The target is a PilZ domain-containing protein from Gammaproteobacteria. Its binding site combines hydrophobic residues on strands with neighboring loops, one rich in serine and another in proline.

Target sequence: MNDFSEKRSFYRMAVNGPVKFRVNGDSAVSTGSVLNLSSSGLLIASEQEVPVNSSMTVQITPTQAITPPLTAQVEVVRNEPDSSVGNRIACRIIKLLADDEAGPGFP

The starting design is a helical minibinder of 77 residues: SIEELIEEIKELIKDDVELYVGFWIFLYLVEPGEDPKEQLKEFKEFVGKRMKDKKKARIVLALLYRFVAELERRRKQ

Structure prediction before any mutation:
């Protein structure tokens, strides 16, 4: 199910850019790209495969002047290999974090 | 200022994850030159449907209108 019907007007593919993420419990910060963002979901492209049900801290830092970073805890609901982007990692957004609550490795 | 309006709106909606992420998307779309009036039209509908506290929703909407007006004014300079 990829229908974000009521929220699609906010999720134009122009929401592109780098995302940093860390699986909770790990020390390593991984990078990827945002493919899609909705009010409740996040789709990430990354070389890093992430198991379903993983809990992660993610941070999207736009290059724009007025848009602040978006820092959140997410849960991976699907990870699908994709020959063009590595893995397509679908996440549910669980809660917001303050930028300084992200923990080590963010910026 | 625009930055102050953003912070005021954030404080009013921070306890609702979907409202906050929706607002973030709105900001992301308007800054690079998307029509802020069109994006406001869509986001205000989302606020109206999701926000149960109608008094607070009216405050958020008023702040959103001020943000768009100020953003458009800044772009004309």
């Amino acid at each position: 199910m990829n229908d974000f019907s009521e929220k699609r007007s906010f999720y134009r593919m122009a929401v592109n850019g780098p995302v940093k993420f860390r699986v909770n419990g790990d020390s390593a910060v991984s990078t990827g790209s945002v493919l899609n963002l909705s009010s409740s979901g996040l789709l990430i492209a990354s070389e890093q495969e992430v198991p379903v049900n993983s809990s992660m801290t993610v941070q999207i830092t736009p290059t724009q002047a007025i848009t602040p970073p978006l820092t959140a805890q997410v849960e991976v609901v699907r990870n699908e290999p994709d020959s063009s982007v590595g893995n397509r990692i679908a996440c549910r957004i669980i809660k917001l974090l303050a930028d300084d609550e992200a923990g080590p490795g963010f910026p | 200022s625009i930055e102050e309006l953003i912070e005021e709106i954030k404080e009013l909606i921070k306890d609702d994850v979907e409202l906050y992420v929706g607002f973030w998307i709105f900001l992301y779309l308007v800054e690079p030159g998307e029509d802020p009036k069109e994006q406001l039209k869509e986001f205000k509908e989302f606020v109206g449907k999701r926000m149960k506290d109608k008094k607070k929703a009216r405050i958020v909407l008023a702040l959103l209108y001020r943000f768009v007006a100020e953003l458009e004014r800044r772009r004309k300079q």

All structures and binding effects described here are inferred by computation rather than measured. Binder helix 2 supplies most of the starting interface, running from target Leu96 past Leu37 and Ser39 to the loop spanning Pro62 to Pro69. Each round edits the incumbent, the best binder so far, and its edits are discarded unless noted.

Round 1 puts aspartate in place of Gly22, a helix 2 residue that grazes target Ser39. Relative to the incumbent, the edit leaves the predicted association essentially unaltered. Asp22 forms a salt bridge with target Arg8, but binder Glu18 loses its hydrogen bond to target Ser39, which may offset the gain.

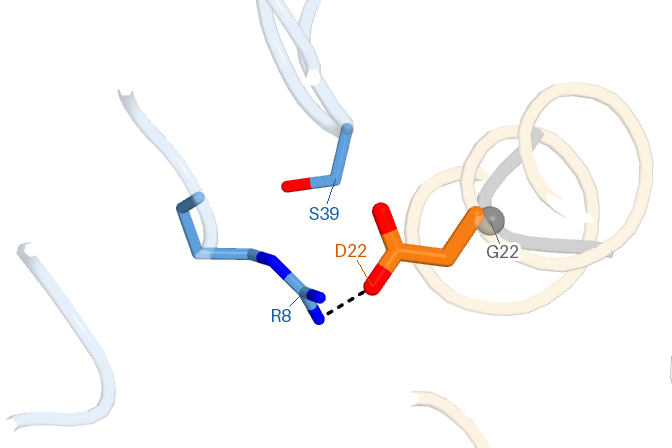
Aspartate in place of Gly22 near target Arg8 and Ser39, with the old side chain gray, the new one orange and target residues blue. Each close-up shows one of several predicted models, with close polar atoms joined by dashes; some don't hold up in repeat predictions, and the text doesn't count them.

Round 2 puts alanine in place of Glu18, which contacts target Ser39 and Ser40, and tyrosine in place of Leu27, which rests on target Thr67. The modelled result is a large regression from the incumbent. Ala18 gives up the hydrogen bond to Ser39, while Tyr27 reaches target Pro68 and bonds to the Ile66 backbone. The bulky ring may crowd this loop, though the pair does not separate the two effects.

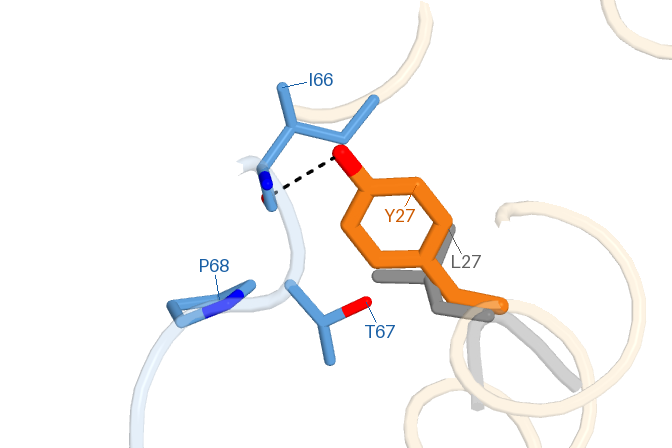
Tyrosine in place of Leu27, beside target Ile66, Thr67 and Pro68.

Round 3 tries tyrosine in place of Glu42, on helix 3 at the edge of target Phe10. The variant's predicted affinity is maintained. Tyr42 only brushes target Tyr11, probably burying too little surface to matter.

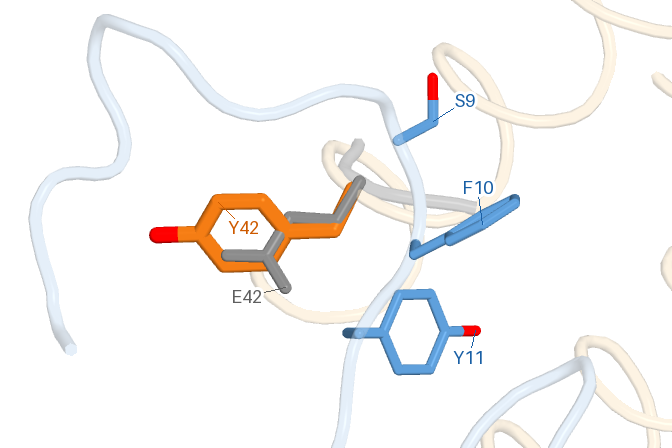
Tyrosine in place of Glu42, with target Ser9, Phe10 and Tyr11.

Round 4 puts tyrosine in place of Gln39, a helix 3 residue in marginal contact with target Arg12. The computed association stays about level with the incumbent's. Tyr39 settles against target Tyr11, but this peripheral contact appears to add little.

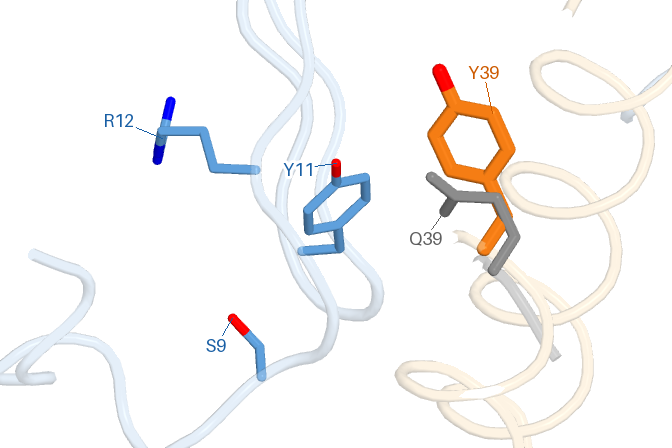
Tyrosine in place of Gln39, with target Ser9, Tyr11 and Arg12.

Round 5 combines alanine in place of Val21 with serine in place of Glu31. The valine lies against target Leu37, Ser39, Leu70 and Ile93, and the glutamate hydrogen-bonds to the target backbone from Ala65 to Thr67. The prediction is a regression from the incumbent. Ala21 retains only Ser39, and Ser31 keeps a bond to Thr67 but none to the backbone. Lost hydrophobic packing, a looser hold on the loop, or both could be responsible.

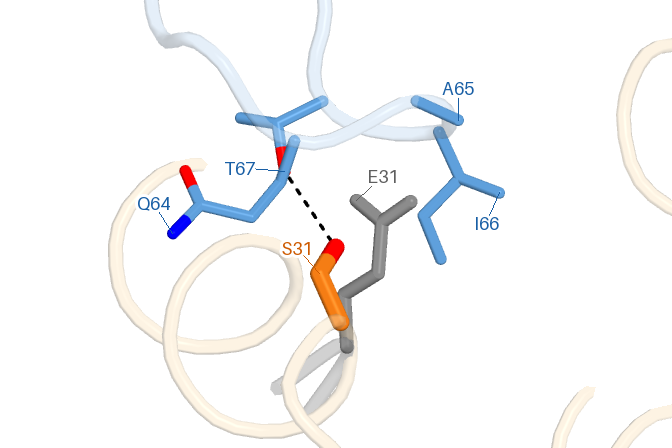
Serine in place of Glu31, beside target Gln64 through Thr67.

Round 6 introduces methionine in place of Gly22, near target Ser39, and aspartate in place of Glu31, which holds the target's loop backbone. Predicted affinity increases, and both edits enter the incumbent. Met22 lies against target Tyr11 and Ser39, while Asp31 preserves the bonds to target Ala65, Ile66 and Thr67. Methionine may fill space that glycine leaves empty, and the shorter carboxylate may hold the loop with less flexibility to lose, but neither effect is isolated.

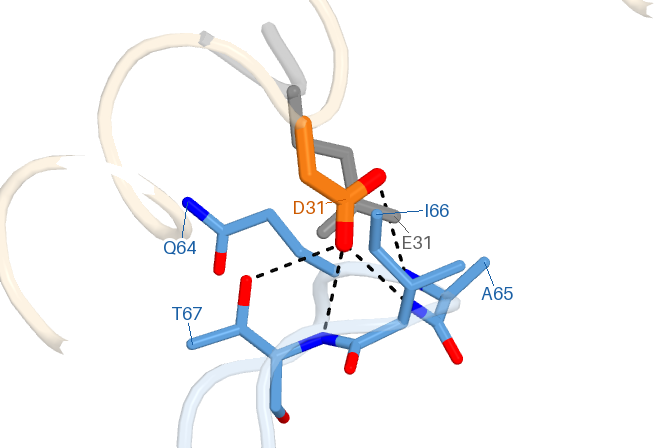
Aspartate in place of Glu31, beside target Gln64 through Thr67.

Round 7 puts tyrosine in place of Val17, which touches target Lys95 and Leu96, and glycine in place of Glu45, which forms a salt bridge with target Lys7. Relative to the incumbent, the edits weaken the modelled association. Tyr17 keeps only Leu96, and the salt bridge disappears. The ring may fit poorly, or glycine may loosen helix 3.

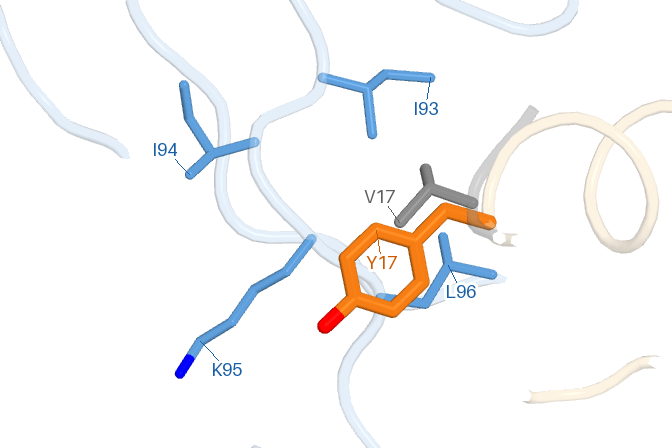
Tyrosine in place of Val17, alongside target Ile93 through Leu96.

Round 8 tries lysine in place of Phe67, which reaches from binder helix 4 to target Ile66. The computed outcome is a severe regression. Lys67 scarcely meets Ile66, suggesting that this hydrophobic loop residue needs a nonpolar cover that a flexible, charged chain supplies poorly.

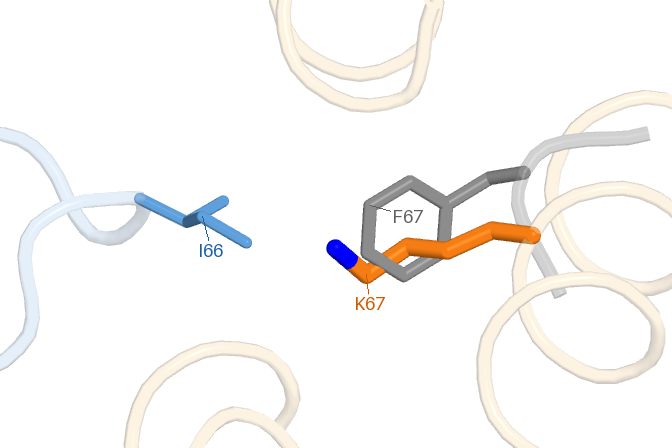
Lysine in place of Phe67, near target Ile66.

Round 9 puts aspartate in place of Glu45, the partner of target Lys7. The variant's expected affinity is maintained. The shorter Asp45 makes no lasting target contact, so the salt bridge appears dispensable and is unlikely to explain round 7 by itself.

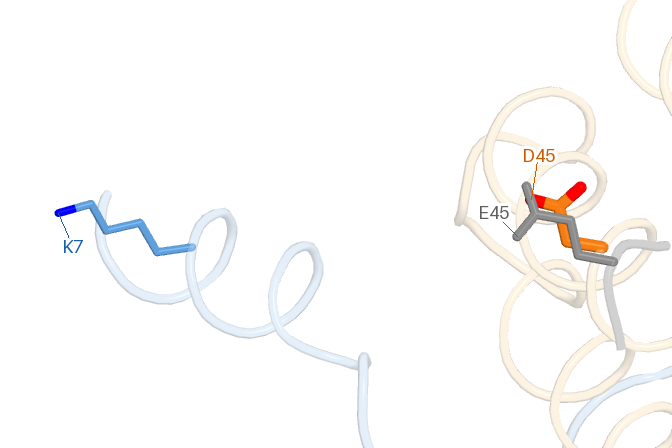
Aspartate in place of Glu45, with target Lys7.

Round 10 pairs valine in place of Tyr20 with lysine in place of Trp24. The tyrosine covers target Leu70 and Leu96, while the tryptophan sits among target Val15, Leu37, Ile60, Pro62, Thr67 and Leu70 and bonds to the Pro68 backbone. The edits greatly weaken the predicted association. The binder can no longer be placed reliably on the target, so its new contacts are unknown. Removing both rings and bringing a charge to a hydrophobic pocket is a plausible cause.

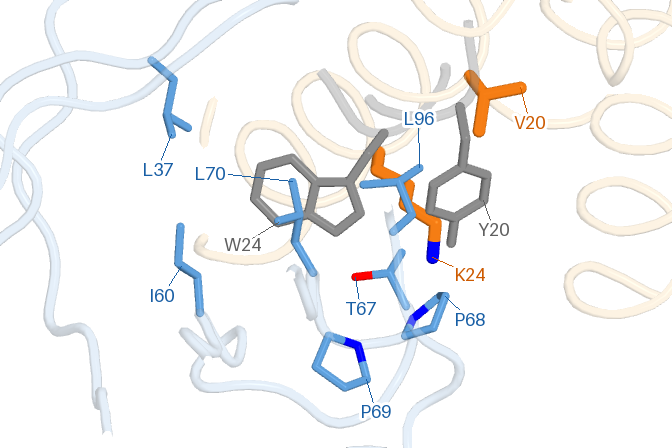
Valine in place of Tyr20 and lysine in place of Trp24, with target Leu37, Ile60, Pro68, Leu70 and Leu96.

Round 11 puts methionine in place of Ile2, which meets target Ile66 from helix 1, and tyrosine in place of Leu27, next to target Thr67. The prediction is a large regression from the incumbent. Met2 loses steady contact with the target. Tyr27 again reaches target Ile66 and Pro68, while binder Asp31 loses its hold on target Gln64 and Ala65. Tyrosine is shared with round 2, which strengthens the suspicion that it disturbs the fit against this loop.

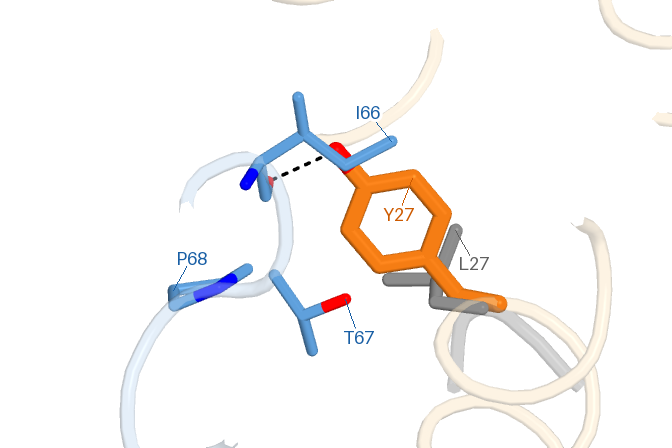
Tyrosine in place of Leu27, with target Ile66 through Pro68.

Round 12 tries valine in place of Leu27, whose side chain and backbone both engage target Thr67. Modelled affinity increases, and the variant becomes the incumbent. Val27 loses the backbone hydrogen bond but touches both Ile66 and Thr67 of the target, and binder Trp24 and Tyr28 gain contacts with target Pro68 and Thr67, respectively. A smaller side chain seems to let the loop settle closer to helix 2.

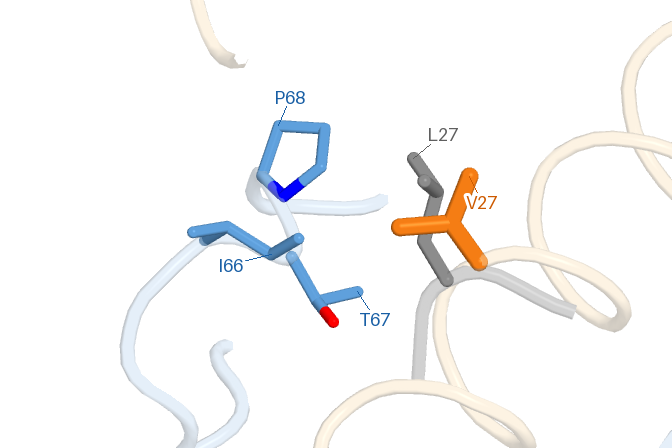
Valine in place of Leu27, with target Ile66 through Pro68.

Round 13 puts glutamine in place of Pro32, which skims target Gln64 at the end of helix 2. Relative to the incumbent, the edit strengthens the predicted association and is carried forward. Gln32 rests against Gln64, although binder Tyr28 loses its backbone bond to that residue. The longer reach, or release from proline's backbone constraint, may account for the gain.

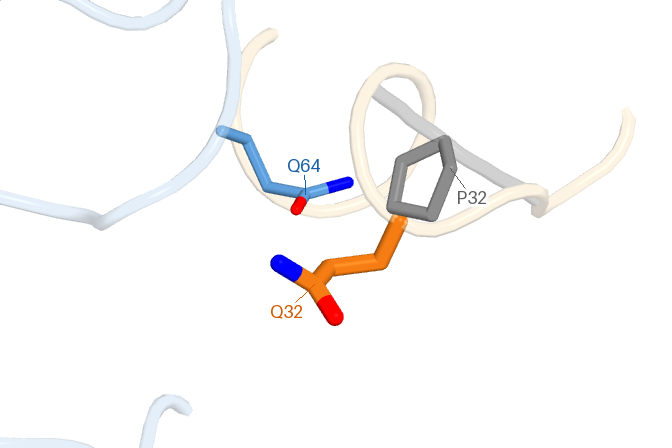
Glutamine in place of Pro32, beside target Gln64.

Round 14 reverses a charge, with lysine in place of Glu18 against target Ser39 and Ser40. The computed result shows no clear change from the incumbent. Lys18 keeps only Ser39, and charge seems unimportant beside these neutral residues.

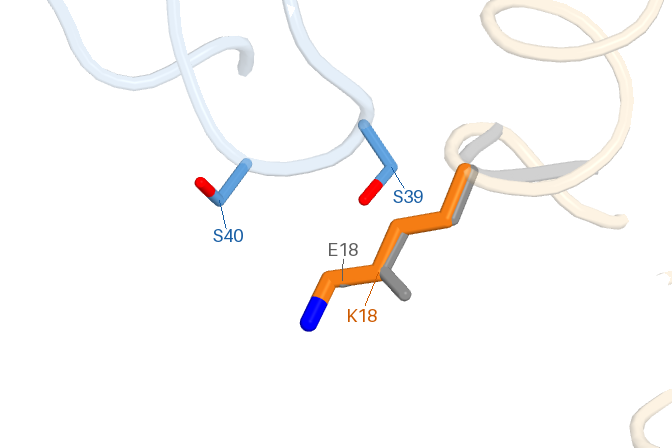
Lysine in place of Glu18, near target Ser39 and Ser40.

Round 15 puts alanine in place of Glu18, beside the same target serines. Predicted affinity is maintained, even though Ala18 hardly reaches Ser39. This tolerance points to Tyr27 as the likely liability in round 2, although the surrounding design has since changed.

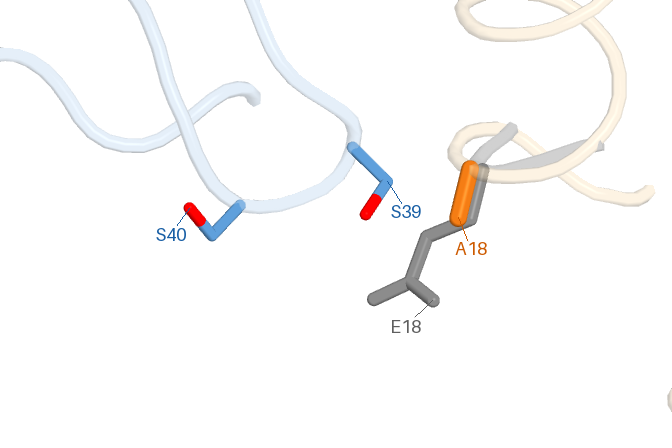
Alanine in place of Glu18, near target Ser39 and Ser40.

Round 16 introduces methionine in place of Ile25, which touches target Val15, Leu37 and Ser38, and lysine in place of Phe46, which now has no persistent target contact. The edits do not appreciably alter the modelled association. Met25 trades Val15 for target Tyr11, Arg12 and Met13, while Lys46 stays unengaged. Wider contact with the target's N-terminal segment apparently brings no net benefit.

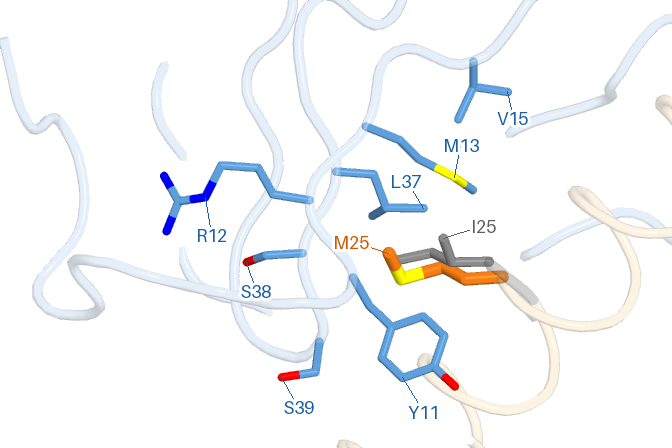
Methionine in place of Ile25, among target Tyr11, Arg12, Met13, Val15, Leu37 and Ser38.

Round 17 puts threonine in place of Val21, against target Leu37, Ser39 and Ile93, and methionine in place of Trp24, in the hydrophobic pocket. The prediction is a steep regression from the incumbent. Thr21 loses Ile93, and Met24 loses target Val15, Thr67 and the hydrogen bond to the Pro68 backbone. Methionine is nonpolar, but it lacks the indole's broad face and hydrogen-bond donor, which may contribute to the decline.

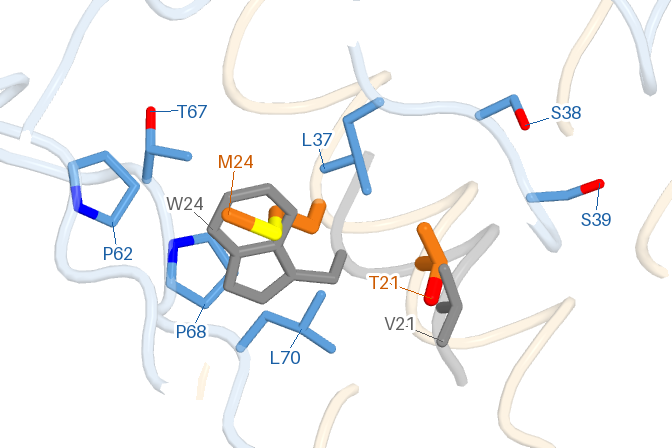
Threonine in place of Val21 and methionine in place of Trp24, with target Leu37, Ser39, Pro62, Thr67, Pro68 and Leu70.

Round 18 restores glycine in place of Met22, which touches target Ser39, and glutamate in place of Asp31, which bonds to target Ile66 and Thr67. The variant's computed affinity decreases. Glu31 additionally reaches target Ala65, but Gly22 makes only glancing contacts, and binder Ile25 and Gln32 part from target Val15 and Gln64, respectively. This agrees with round 6 and suggests that the incumbent's pair seats the helix better, without showing which residue matters more.

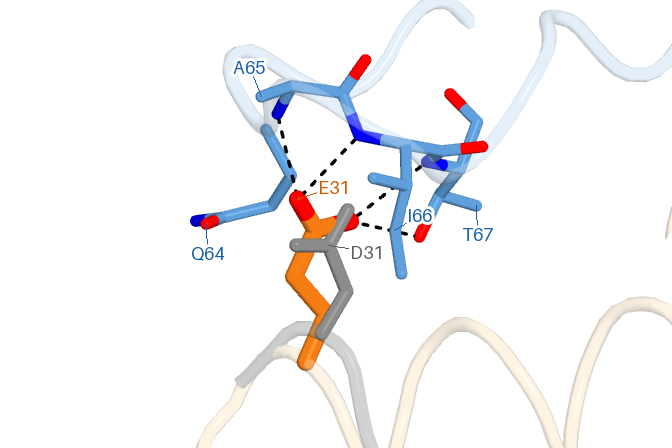
Glutamate in place of Asp31, beside target Gln64 through Thr67.

Round 19 combines threonine in place of Val21, on target Leu37, Ser39 and Ile93, with serine in place of Gln32, on target Gln64. The modelled outcome is about the same as the incumbent's. Thr21 again loses Ile93, which binder Val17 now reaches, and Ser32 hydrogen-bonds to Gln64. Unless the edits cancel each other, both are tolerated, making the loss of tryptophan the likelier cause in round 17.

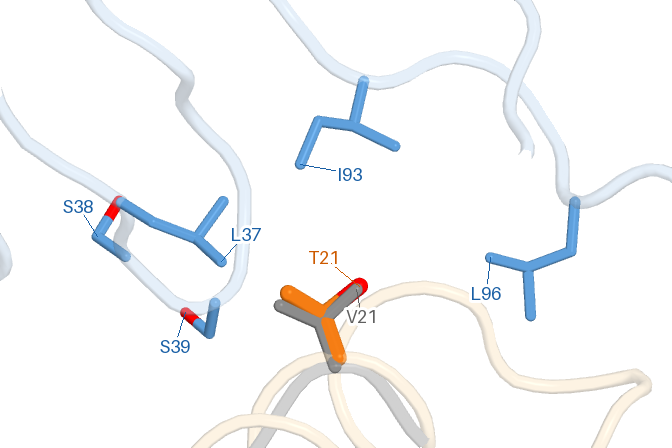
Threonine in place of Val21, with target Leu37, Ser38, Ser39, Ile93 and Leu96.

The best design overall is the incumbent from round 13, which carries Met22, Val27, Asp31 and Gln32 and is predicted to bind far better than the starting design.

Its sequence: SIEELIEEIKELIKDDVELYVMFWIFVYLVDQGEDPKEQLKEFKEFVGKRMKDKKKARIVLALLYRFVAELERRRKQ

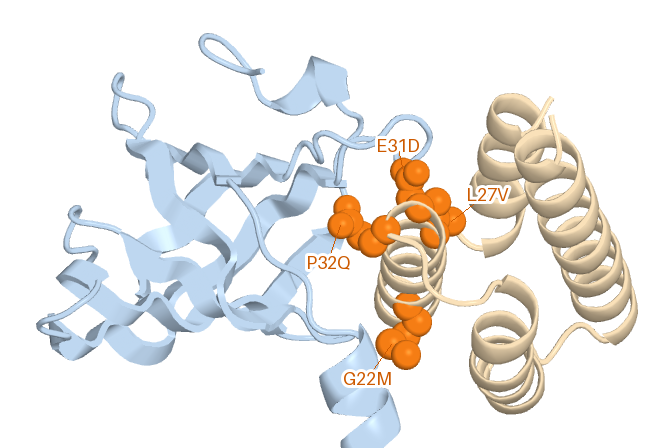
The whole final complex, with the target pale blue, the binder pale orange and side chains that differ from the start shown as orange spheres.

The predictions favor a binder whose central helix carries tryptophan at position 24, filling the pocket around target Leu37, Ile60 and Leu70 and bonding to the Pro68 backbone. Binder Tyr20 and Tyr28 flank it, though neither is tested alone, and a small branched residue suits position 21. Along the target's proline-rich loop, the preferred arrangement is a compact hydrophobic residue at binder position 27, glutamine or possibly serine rather than proline at 32, and phenylalanine at 67 to cover target Ile66. Aspartate at 31, holding the loop backbone, is favored together with methionine at 22.

Binder positions 18, 39, 42 and 45 tolerate the single edits tried, and neither salt bridge to the target's N-terminal segment brings a clear predicted benefit. The predictions argue against replacing Trp24, placing a bulky ring at 27, putting lysine at 67, or trimming 21 and 31 together to alanine and serine.